Target, a NUDIX hydrolase from Pseudomonadota: MSVKARPVVSTGAIIWRGGEVLLIRRGKPPFQGEWSIPGGKVEFGERLEEALIREVREETGVEIALTGLIGVYESLGADWHYVMVDYAARWISGAPRAGDDALDARFVPYEDALELIAWDTTRTALRDALAQRDRRPGPA

Starting nanobody (the binder), numbered sequentially along its chain: QVQLQESGGGLVQPGGSLRLSCAASGTLSRGSPMGWYRQAPGKERELVASIPGPFGTEYAESVEGRFTISRDNVKNTLYLQMNSLKPEDTAMYYCRDGDTDSWGQGTQVTVSS

A model of the two together, with the target as the first chain:
Amino acid sequence: MSVKARPVVSTGAIIWRGGEVLLIRRGKPPFQGEWSIPGGKVEFGERLEEALIREVREETGVEIALTGLIGVYESLGADWHYVMVDYAARWISGAPRAGDDALDARFVPYEDALELIAWDTTRTALRDALAQRDRRPGPA
Amino acid sequence: QVQLQESGGGLVQPGGSLRLSCAASGTLSRGSPMGWYRQAPGKERELVASIPGPFGTEYAESVEGRFTISRDNVKNTLYLQMNSLKPEDTAMYYCRDGDTDSWGQGTQVTVSS
Repeated sequence: MSVKARPVVSTGAIIWRGGEVLLIRRGKPPFQGEWSIPGGKVEFGERLEEALIREVREETGVEIALTGLIGVYESLGADWHYVMVDYAARWISGAPRAGDDALDARFVPYEDALELIAWDTTRTALRDALAQRDRRPGPA
Repeated sequence: QVQLQESGGGLVQPGGSLRLSCAASGTLSRGSPMGWYRQAPGKERELVASIPGPFGTEYAESVEGRFTISRDNVKNTLYLQMNSLKPEDTAMYYCRDGDTDSWGQGTQVTVSS
């Protein structure tokens, strides 16, 4: 029994600037060349929100303010258990630039993000983020 | 349904490298959990490496640091880069798609002096 018996927990951010969301293009395996929302695995001892703000800064150079939880998305199979906790955020400052592990970082229109993202769980989180944003049309 | 075809296996000396490929139809364009498994004669099939979600990979302890899983959505292909190969890595290697629970036919890796 060489496979770990624990869930893998990750966190991601859907970061708004107007009608655009921030994406990165991965530069290294396993996802080389793939567009993604910023984020990554949660490390032992890290709080989710602190890890996410750090990940976003490292990957893109921007500063963000988290505005709320979008949802929890799971993938379960016989040999894996994956949990993604995604947050909504707004851009505060900084021009996006690709970090050491990325080929690109940029804000793209929401509709373009849906076309660029391959993972159904991330596409669902994008749709949920928009739906939640529409329910709170005020300062958010 | 998904059709999976493995390639890249072969005979290699200890310490050598191989790169396995798994061509997949339809799955990589939407993103899917995928993994590499292996089965040595007389042993149970075991998970070697997987991509269970968009932010992570998992590896068996016996291969961590030596093997790297990756994918290319343009080529619709999953890869396993296998470095520092050991005789105990000898096995039939299989690709699996987690969404459809489909398996490929396998490609043999033999590490022998």

All structures and binding effects described here are predicted by computation, not measured.

## Candidate 1: P54L

What does P54L do to a CDR2 proline that rests against target Y82 and W119? Predicted binding is sharply reduced, and the starting design remains the parent sequence. No reliable complex emerges, so the cause is uncertain, but proline's compact, rigid ring may help shape the loop.

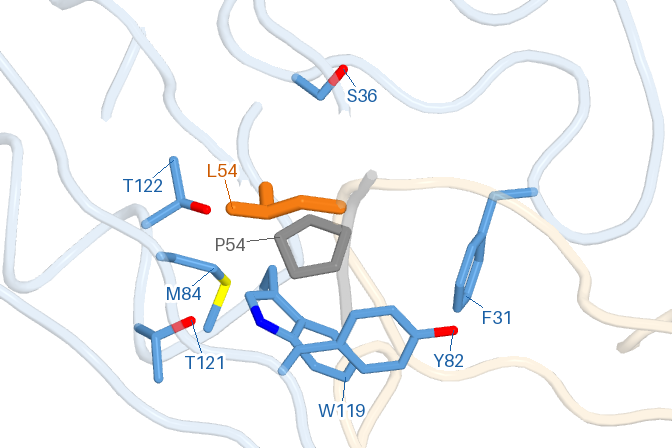
P54L near target Y82, M84 and W119, with the old side chain gray, the new one orange and target residues blue. Throughout, dashed lines are the polar contacts of just the one model drawn; the discussion ignores those that don't recur across predictions.

## Candidate 2: S32W + F55H

Binder S32 only grazes target W119, while binder F55 nestles among target S10, G12, I37, P38, G39, G40 and M84. How does S32W + F55H fare? The pair is computed to be unfavorable. W32 still only grazes the target. H55 hydrogen-bonds to target R26 but loses G12, I37, P38 and M84, suggesting that a smaller, polar ring fills this pocket less well.

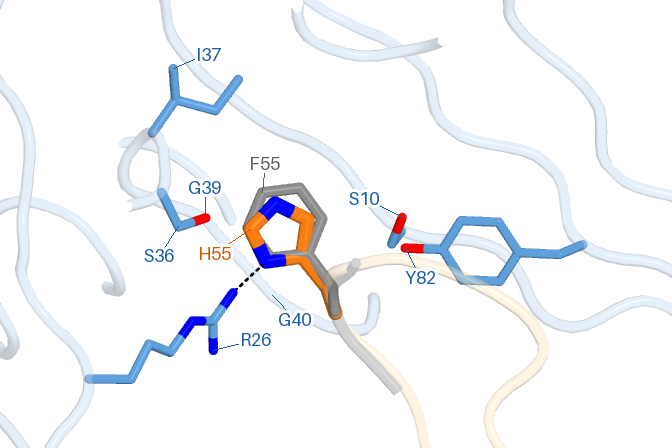
F55H among target S10, R26, G39, G40 and Y82.

## Candidate 3: S32F + P33R

What follows from S32F + P33R in CDR1, where the serine skims target W119 and the proline lies against target W80 and W119? Predicted binding is reduced. F32 finds no lasting partner, and R33 hydrogen-bonds to target S75 and keeps W80 but leaves W119. Losing that aromatic contact may matter, though either mutation could be responsible.

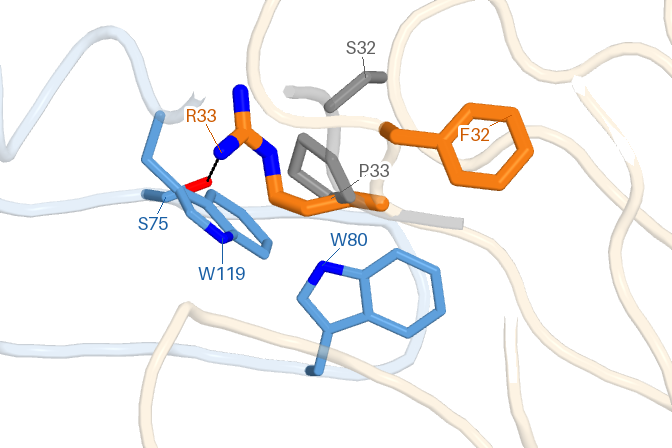
S32F + P33R near target S75, W80 and W119.

## Candidate 4: P52A

Binder P52 sits against target W80 and Y82, so what is the effect of P52A? It is predicted to diminish binding. A52 keeps both neighbors and adds a backbone hydrogen bond to target S75, but binder I51 loses target P30 and binder F55 loses target P38. The cost may come from a shift in the surrounding loop.

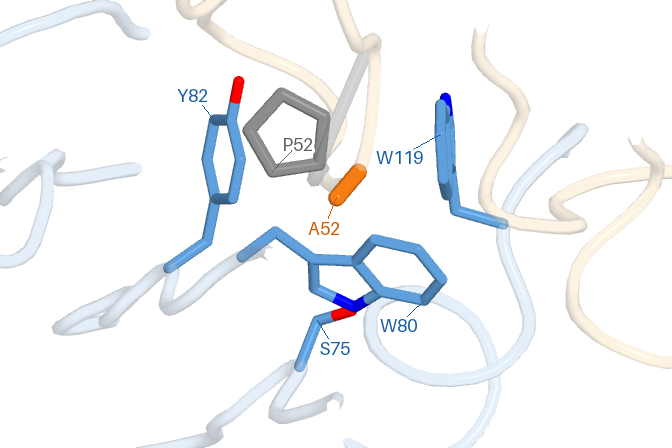
P52A beside target S75, W80 and Y82.

## Candidate 5: R30H + I51A

Binder R30 forms a salt bridge with target D120, close to the like-charged R123, and binder I51 touches target P30, F31 and W119. What does R30H + I51A bring? Predicted binding is reduced. H30 trades the salt bridge for a hydrogen bond to target E34 and contact with A118, while A51 retains only target F31. Lost charge pairing and lost hydrophobic surface are both plausible causes.

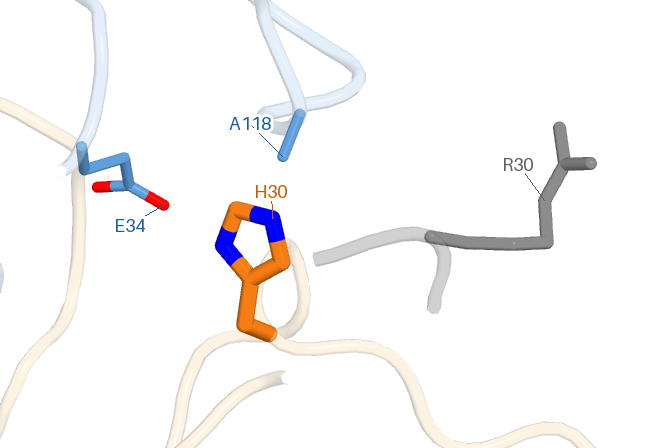
R30H near target E34 and A118, with the old binder laid onto the new pose.

## Candidate 6: S29D + P52L

How does S29D + P52L affect a serine that brushes target A118 and the proline beside target W80 and Y82? The combination is computed to be strongly unfavorable. The binder has no dependable placement, so contacts cannot explain the result or assign it to either mutation.

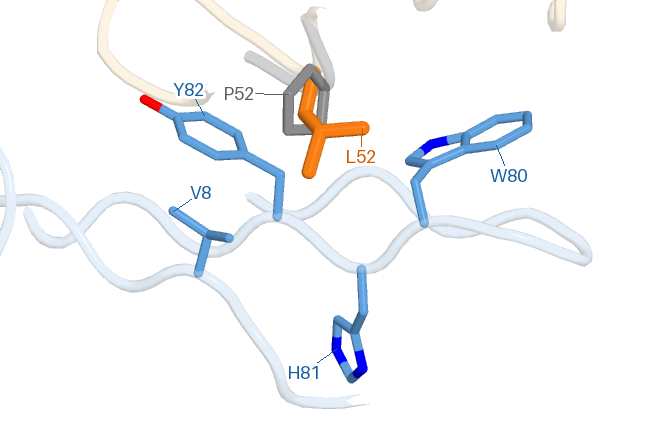
P52L near target V8, W80 and Y82.

## Candidate 7: I51Y + P52M

Binder I51 meets target P30, F31 and W119, and binder P52 meets target W80 and Y82. What happens with I51Y + P52M? Predicted binding is greatly reduced, and the modelled arrangement is uncertain. Enlarging adjacent residues together might crowd the loop, but no contacts are available to confirm this.

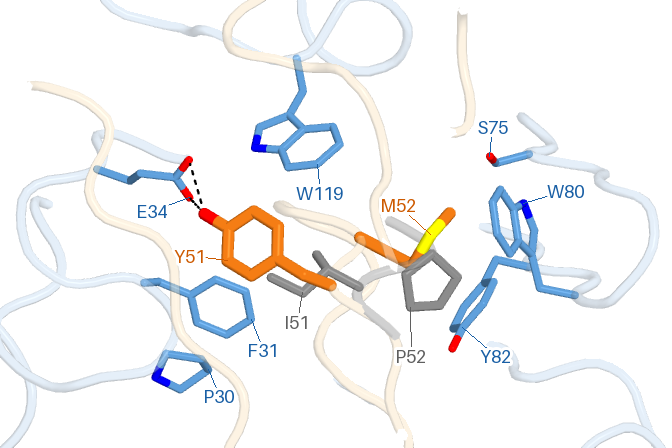
I51Y + P52M near target P30, F31, W80, Y82 and W119.

## Candidate 8: P33R

What does P33R do alone, replacing the proline against target W80 and W119? It is predicted to diminish binding severely, with no trustworthy complex. A long, charged side chain probably suits this aromatic patch poorly. Why the loss was milder alongside S32F is unexplained.

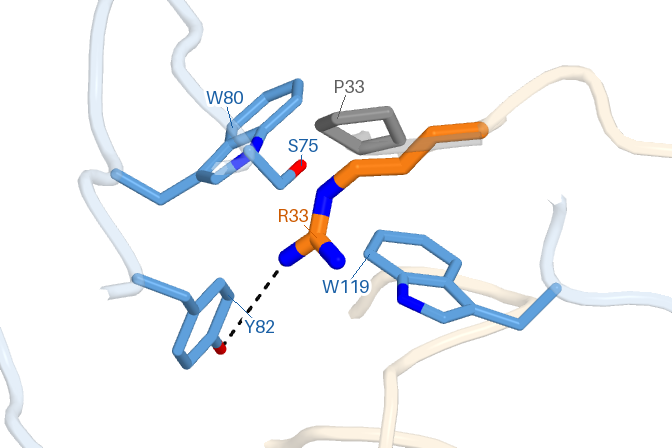
P33R near target S75, W80, Y82 and W119.

## Candidate 9: G31R + F55E

Binder G31 makes a backbone hydrogen bond with target A118, and binder F55 fills the pocket around target G12 and I37 to G40. How does G31R + F55E turn out? Predicted binding is sharply reduced. R31 keeps the backbone bond and leans on target A118 and W119. E55 forms a salt bridge with target R26 but gives up much of the pocket. As with histidine, a polar partnership seems a poor substitute for phenylalanine's fit, though neither replacement is tested alone.

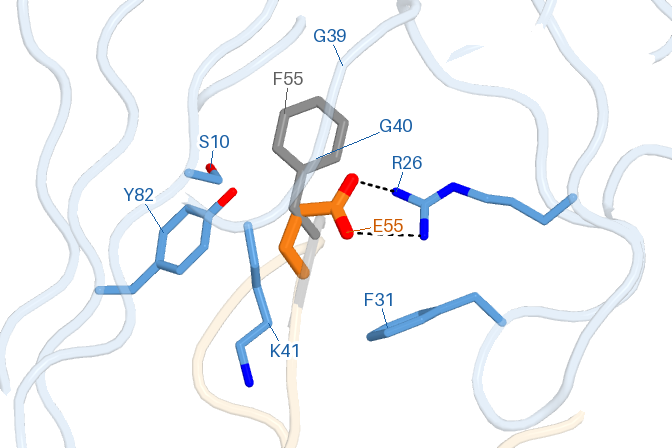
F55E among target S10, R26, G40 and Y82.

## Candidate 10: P52S + G56Y

What comes of P52S + G56Y, given that the proline contacts target W80 and Y82 and the glycine lies loosely by target F31, K41 and Y82? The pair is computed to be highly unfavorable. Y56 reaches target V8, V9, S10 and K41, but S52 hardly meets the aromatic rings, and binder F55 loses target G12, I37 and P38. The new contacts may come at the price of unseating F55.

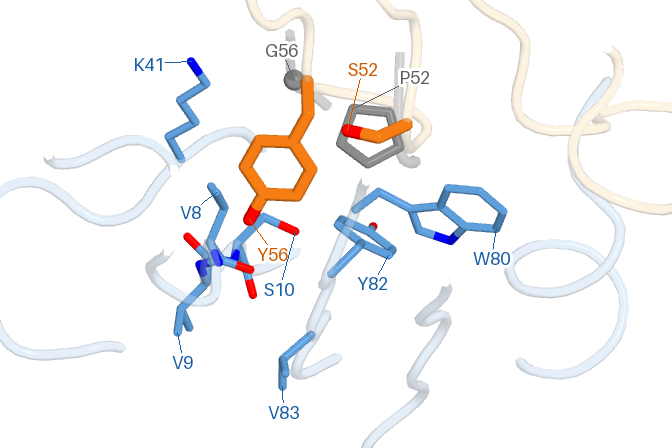
P52S + G56Y near target V8, V9, S10, K41, W80 and Y82.

## Candidate 11: G53V + E58D

Binder G53 lightly brushes target F31, Y82 and W119, while binder E58 touches target V8 and forms a salt bridge with K41. What is the result of G53V + E58D? Predicted binding is greatly reduced. Both new side chains engage target Y82, and the salt bridge disappears. Binder F55 loses target M84 and its backbone hydrogen bond to Y82, so added bulk or the shorter acid may displace the loop.

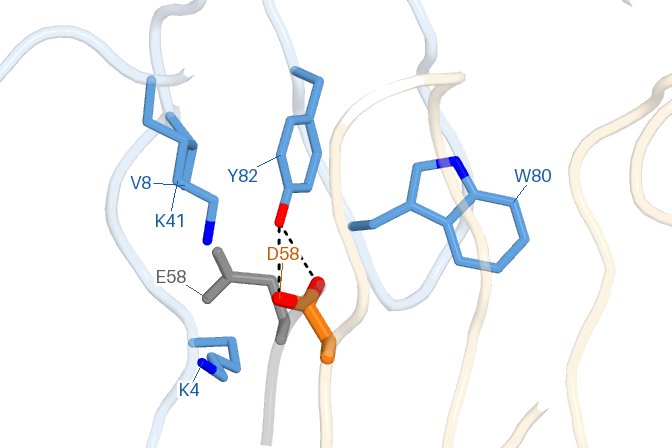
E58D near target V8, K41 and Y82.

## Candidate 12: P33I + G53Y

How does P33I + G53Y alter the proline against target W80 and W119 and the glycine skirting target F31, Y82 and W119? It is predicted to diminish binding greatly. No credible complex forms, leaving the cause open, although the loop may need glycine's small size or backbone freedom.

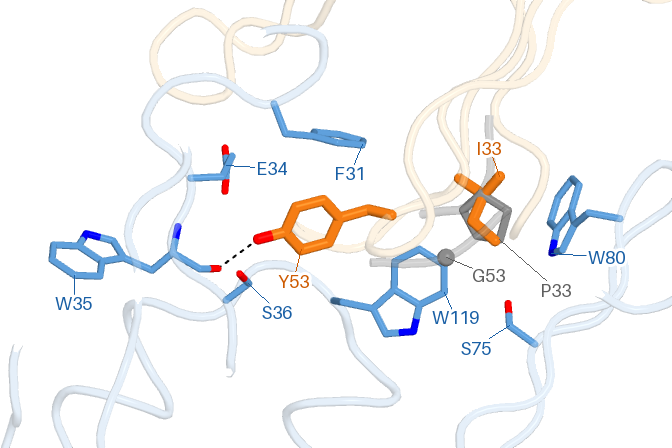
P33I + G53Y near target F31, S36, W80 and W119.

## Candidate 13: G98N

In CDR3, G98 makes only glancing contact with target W80. What does G98N change? Predicted binding is essentially unchanged, and the starting design is still the parent sequence. N98 rests on target W80 and hydrogen-bonds to the backbone of L76, but binder R96 loses its salt bridge with target D79. These effects may cancel.

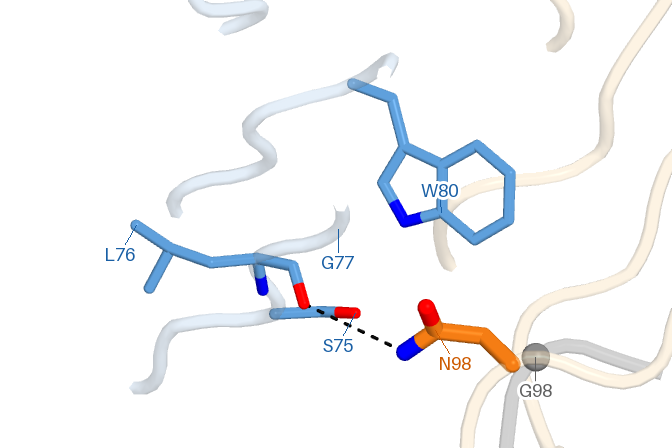
G98N beside target L76 and W80.

## Candidate 14: P52W

What does P52W do at the proline next to target W80 and Y82? Predicted binding is improved, and this candidate becomes the parent sequence. W52 spreads over target Y73, E74, S75, Y82 and T121. Binder S50 gains hydrogen bonds to target Y82, and binder T57 gains one to target K41. The broad ring and new bonds probably outweigh the contacts lost by binder I51 and P54.

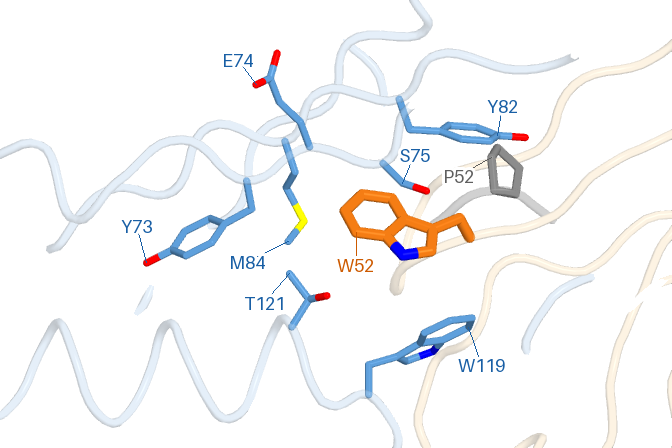
P52W among target Y73, E74, S75, Y82 and T121.

## Candidate 15: S50V

Binder S50 now hydrogen-bonds to target Y82 through both backbone and side chain. How does S50V fare? It is computed to be strongly unfavorable. V50 merely skims target D79 and W80, and binder W52 shifts from target Y73, E74 and S75 toward V8 and W80. Valine lacks the hydroxyl that probably steadies this parent's arrangement.

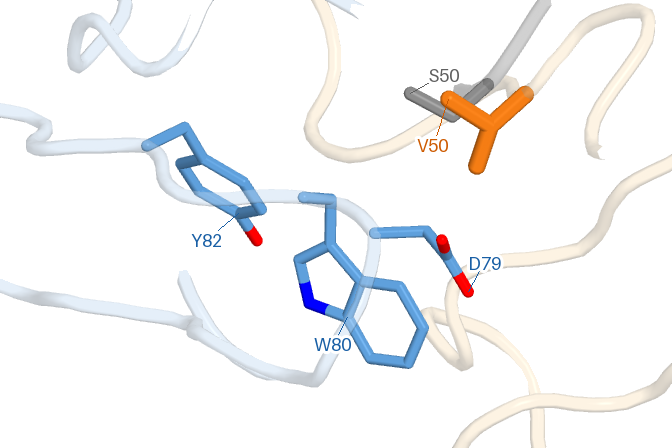
S50V near target D79, W80 and Y82.

## Candidate 16: P54D

With binder P54 now against target M84 and W119, what follows from P54D? Predicted binding is sharply reduced. D54 meets target S36 and hydrogen-bonds to T122, while binder T57 and E58 lose hydrogen bonds to target K41 and Y82, respectively. Burying a charge may be costly, but leucine's earlier result suggests that losing proline's shape matters too.

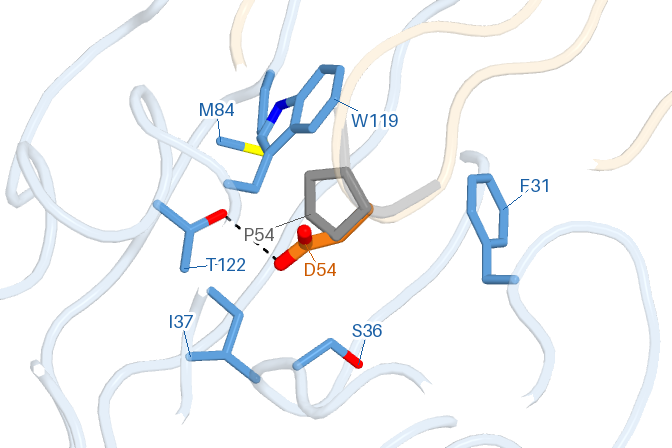
P54D near target S36, M84, W119 and T122.

## Candidate 17: S32T + P54R

What about S32T + P54R, at the serine grazing target W119 and the proline against target M84 and W119? The pair is predicted to diminish binding. T32 stays peripheral. R54 touches target I37 and M84, hydrogen-bonds to T122 and forms a salt bridge with D86, while binder W52 loses target Y73. Even a paired charge apparently does not make up for the proline, though S32T may contribute.

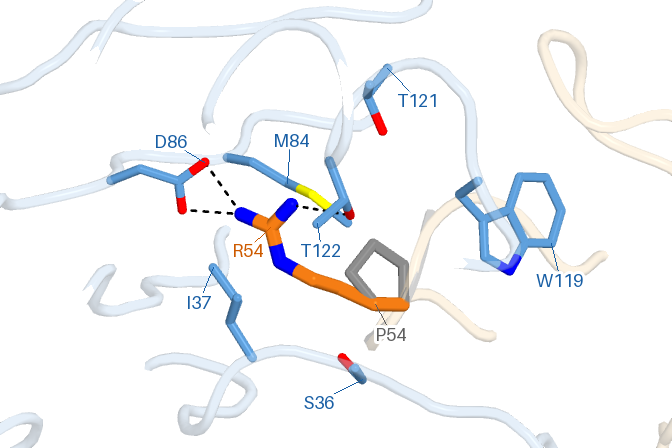
P54R among target I37, M84, D86 and T122.

## Candidate 18: W52L + T57W

Binder W52 covers target Y73, E74, S75, Y82 and T121, while binder T57 touches target P30 and hydrogen-bonds to K41. What does W52L + T57W do? It is predicted to boost binding, and both mutations are kept. L52 settles against target V8, W80 and Y82. W57 lies along target P30, F31 and K41, preserving the backbone bond to K41. Binder I51 regains target P30 and binder P54 regains target Y82, although binder S50 loses its bonds to Y82.

Broader hydrophobic contact is a plausible reason, but neither mutation can be credited alone. Leucine at 52 also appeared in the unfavorable candidate 6, so its companions seem to matter.

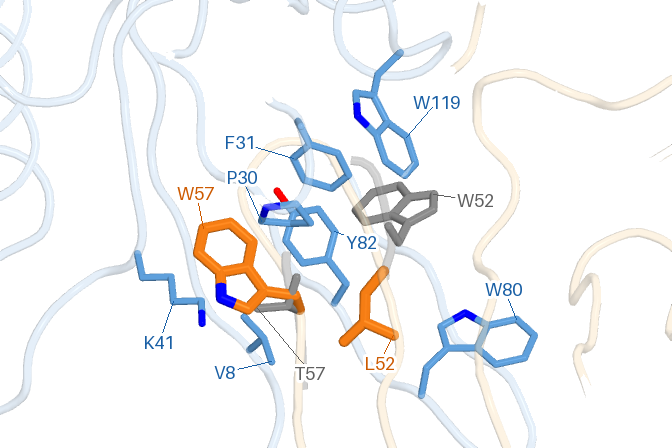
W52L + T57W among target V8, P30, F31, K41, W80 and Y82.

## What this target wants from a binder

Candidate 18 is the best design overall. It differs from the start by P52L + T57W, with greatly improved predicted binding and a confidently modelled interface.

Final sequence: QVQLQESGGGLVQPGGSLRLSCAASGTLSRGSPMGWYRQAPGKERELVASILGPFGWEYAESVEGRFTISRDNVKNTLYLQMNSLKPEDTAMYYCRDGDTDSWGQGTQVTVSS

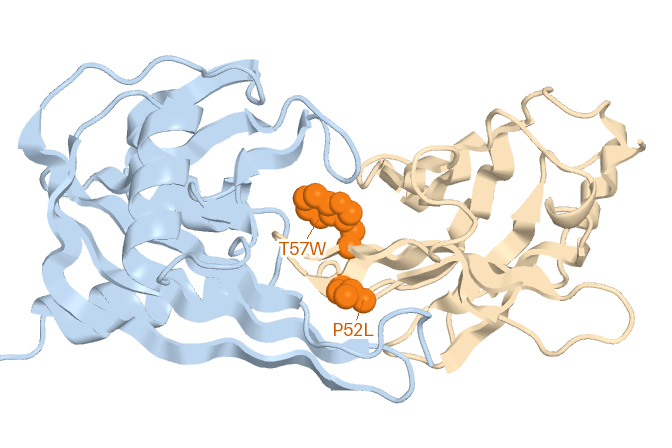
The whole final complex, with the target pale blue, the binder pale orange and side chains that differ from the start as orange spheres.

The predictions favor an interface carried by a largely hydrophobic CDR2. Binder F55 supplies a nonpolar aromatic ring to the pocket around target G12, I37 to G40 and M84, with its backbone bonded to target Y82. Binder I51 and W57 cover target P30 and F31. Position 52 does best with a sizable hydrophobic side chain beside target Y82, either tryptophan or, together with W57, leucine.

The predictions also favor keeping the binder's prolines at 33 and 54 and, less certainly, its glycines at 53 and 56. Serine at 50 matters when tryptophan occupies 52. Polar support comes from binder Y37 and R96 at target D79, and binder R71 and N73 at target E34, though none of these binder residues is mutated here.

The changes to avoid, on these predictions, are polar or charged replacements for binder F55, small residues at 52, and bulk in place of the CDR2 glycines. A new hydrogen bond or salt bridge seldom appears to compensate for disturbing the loop's fit.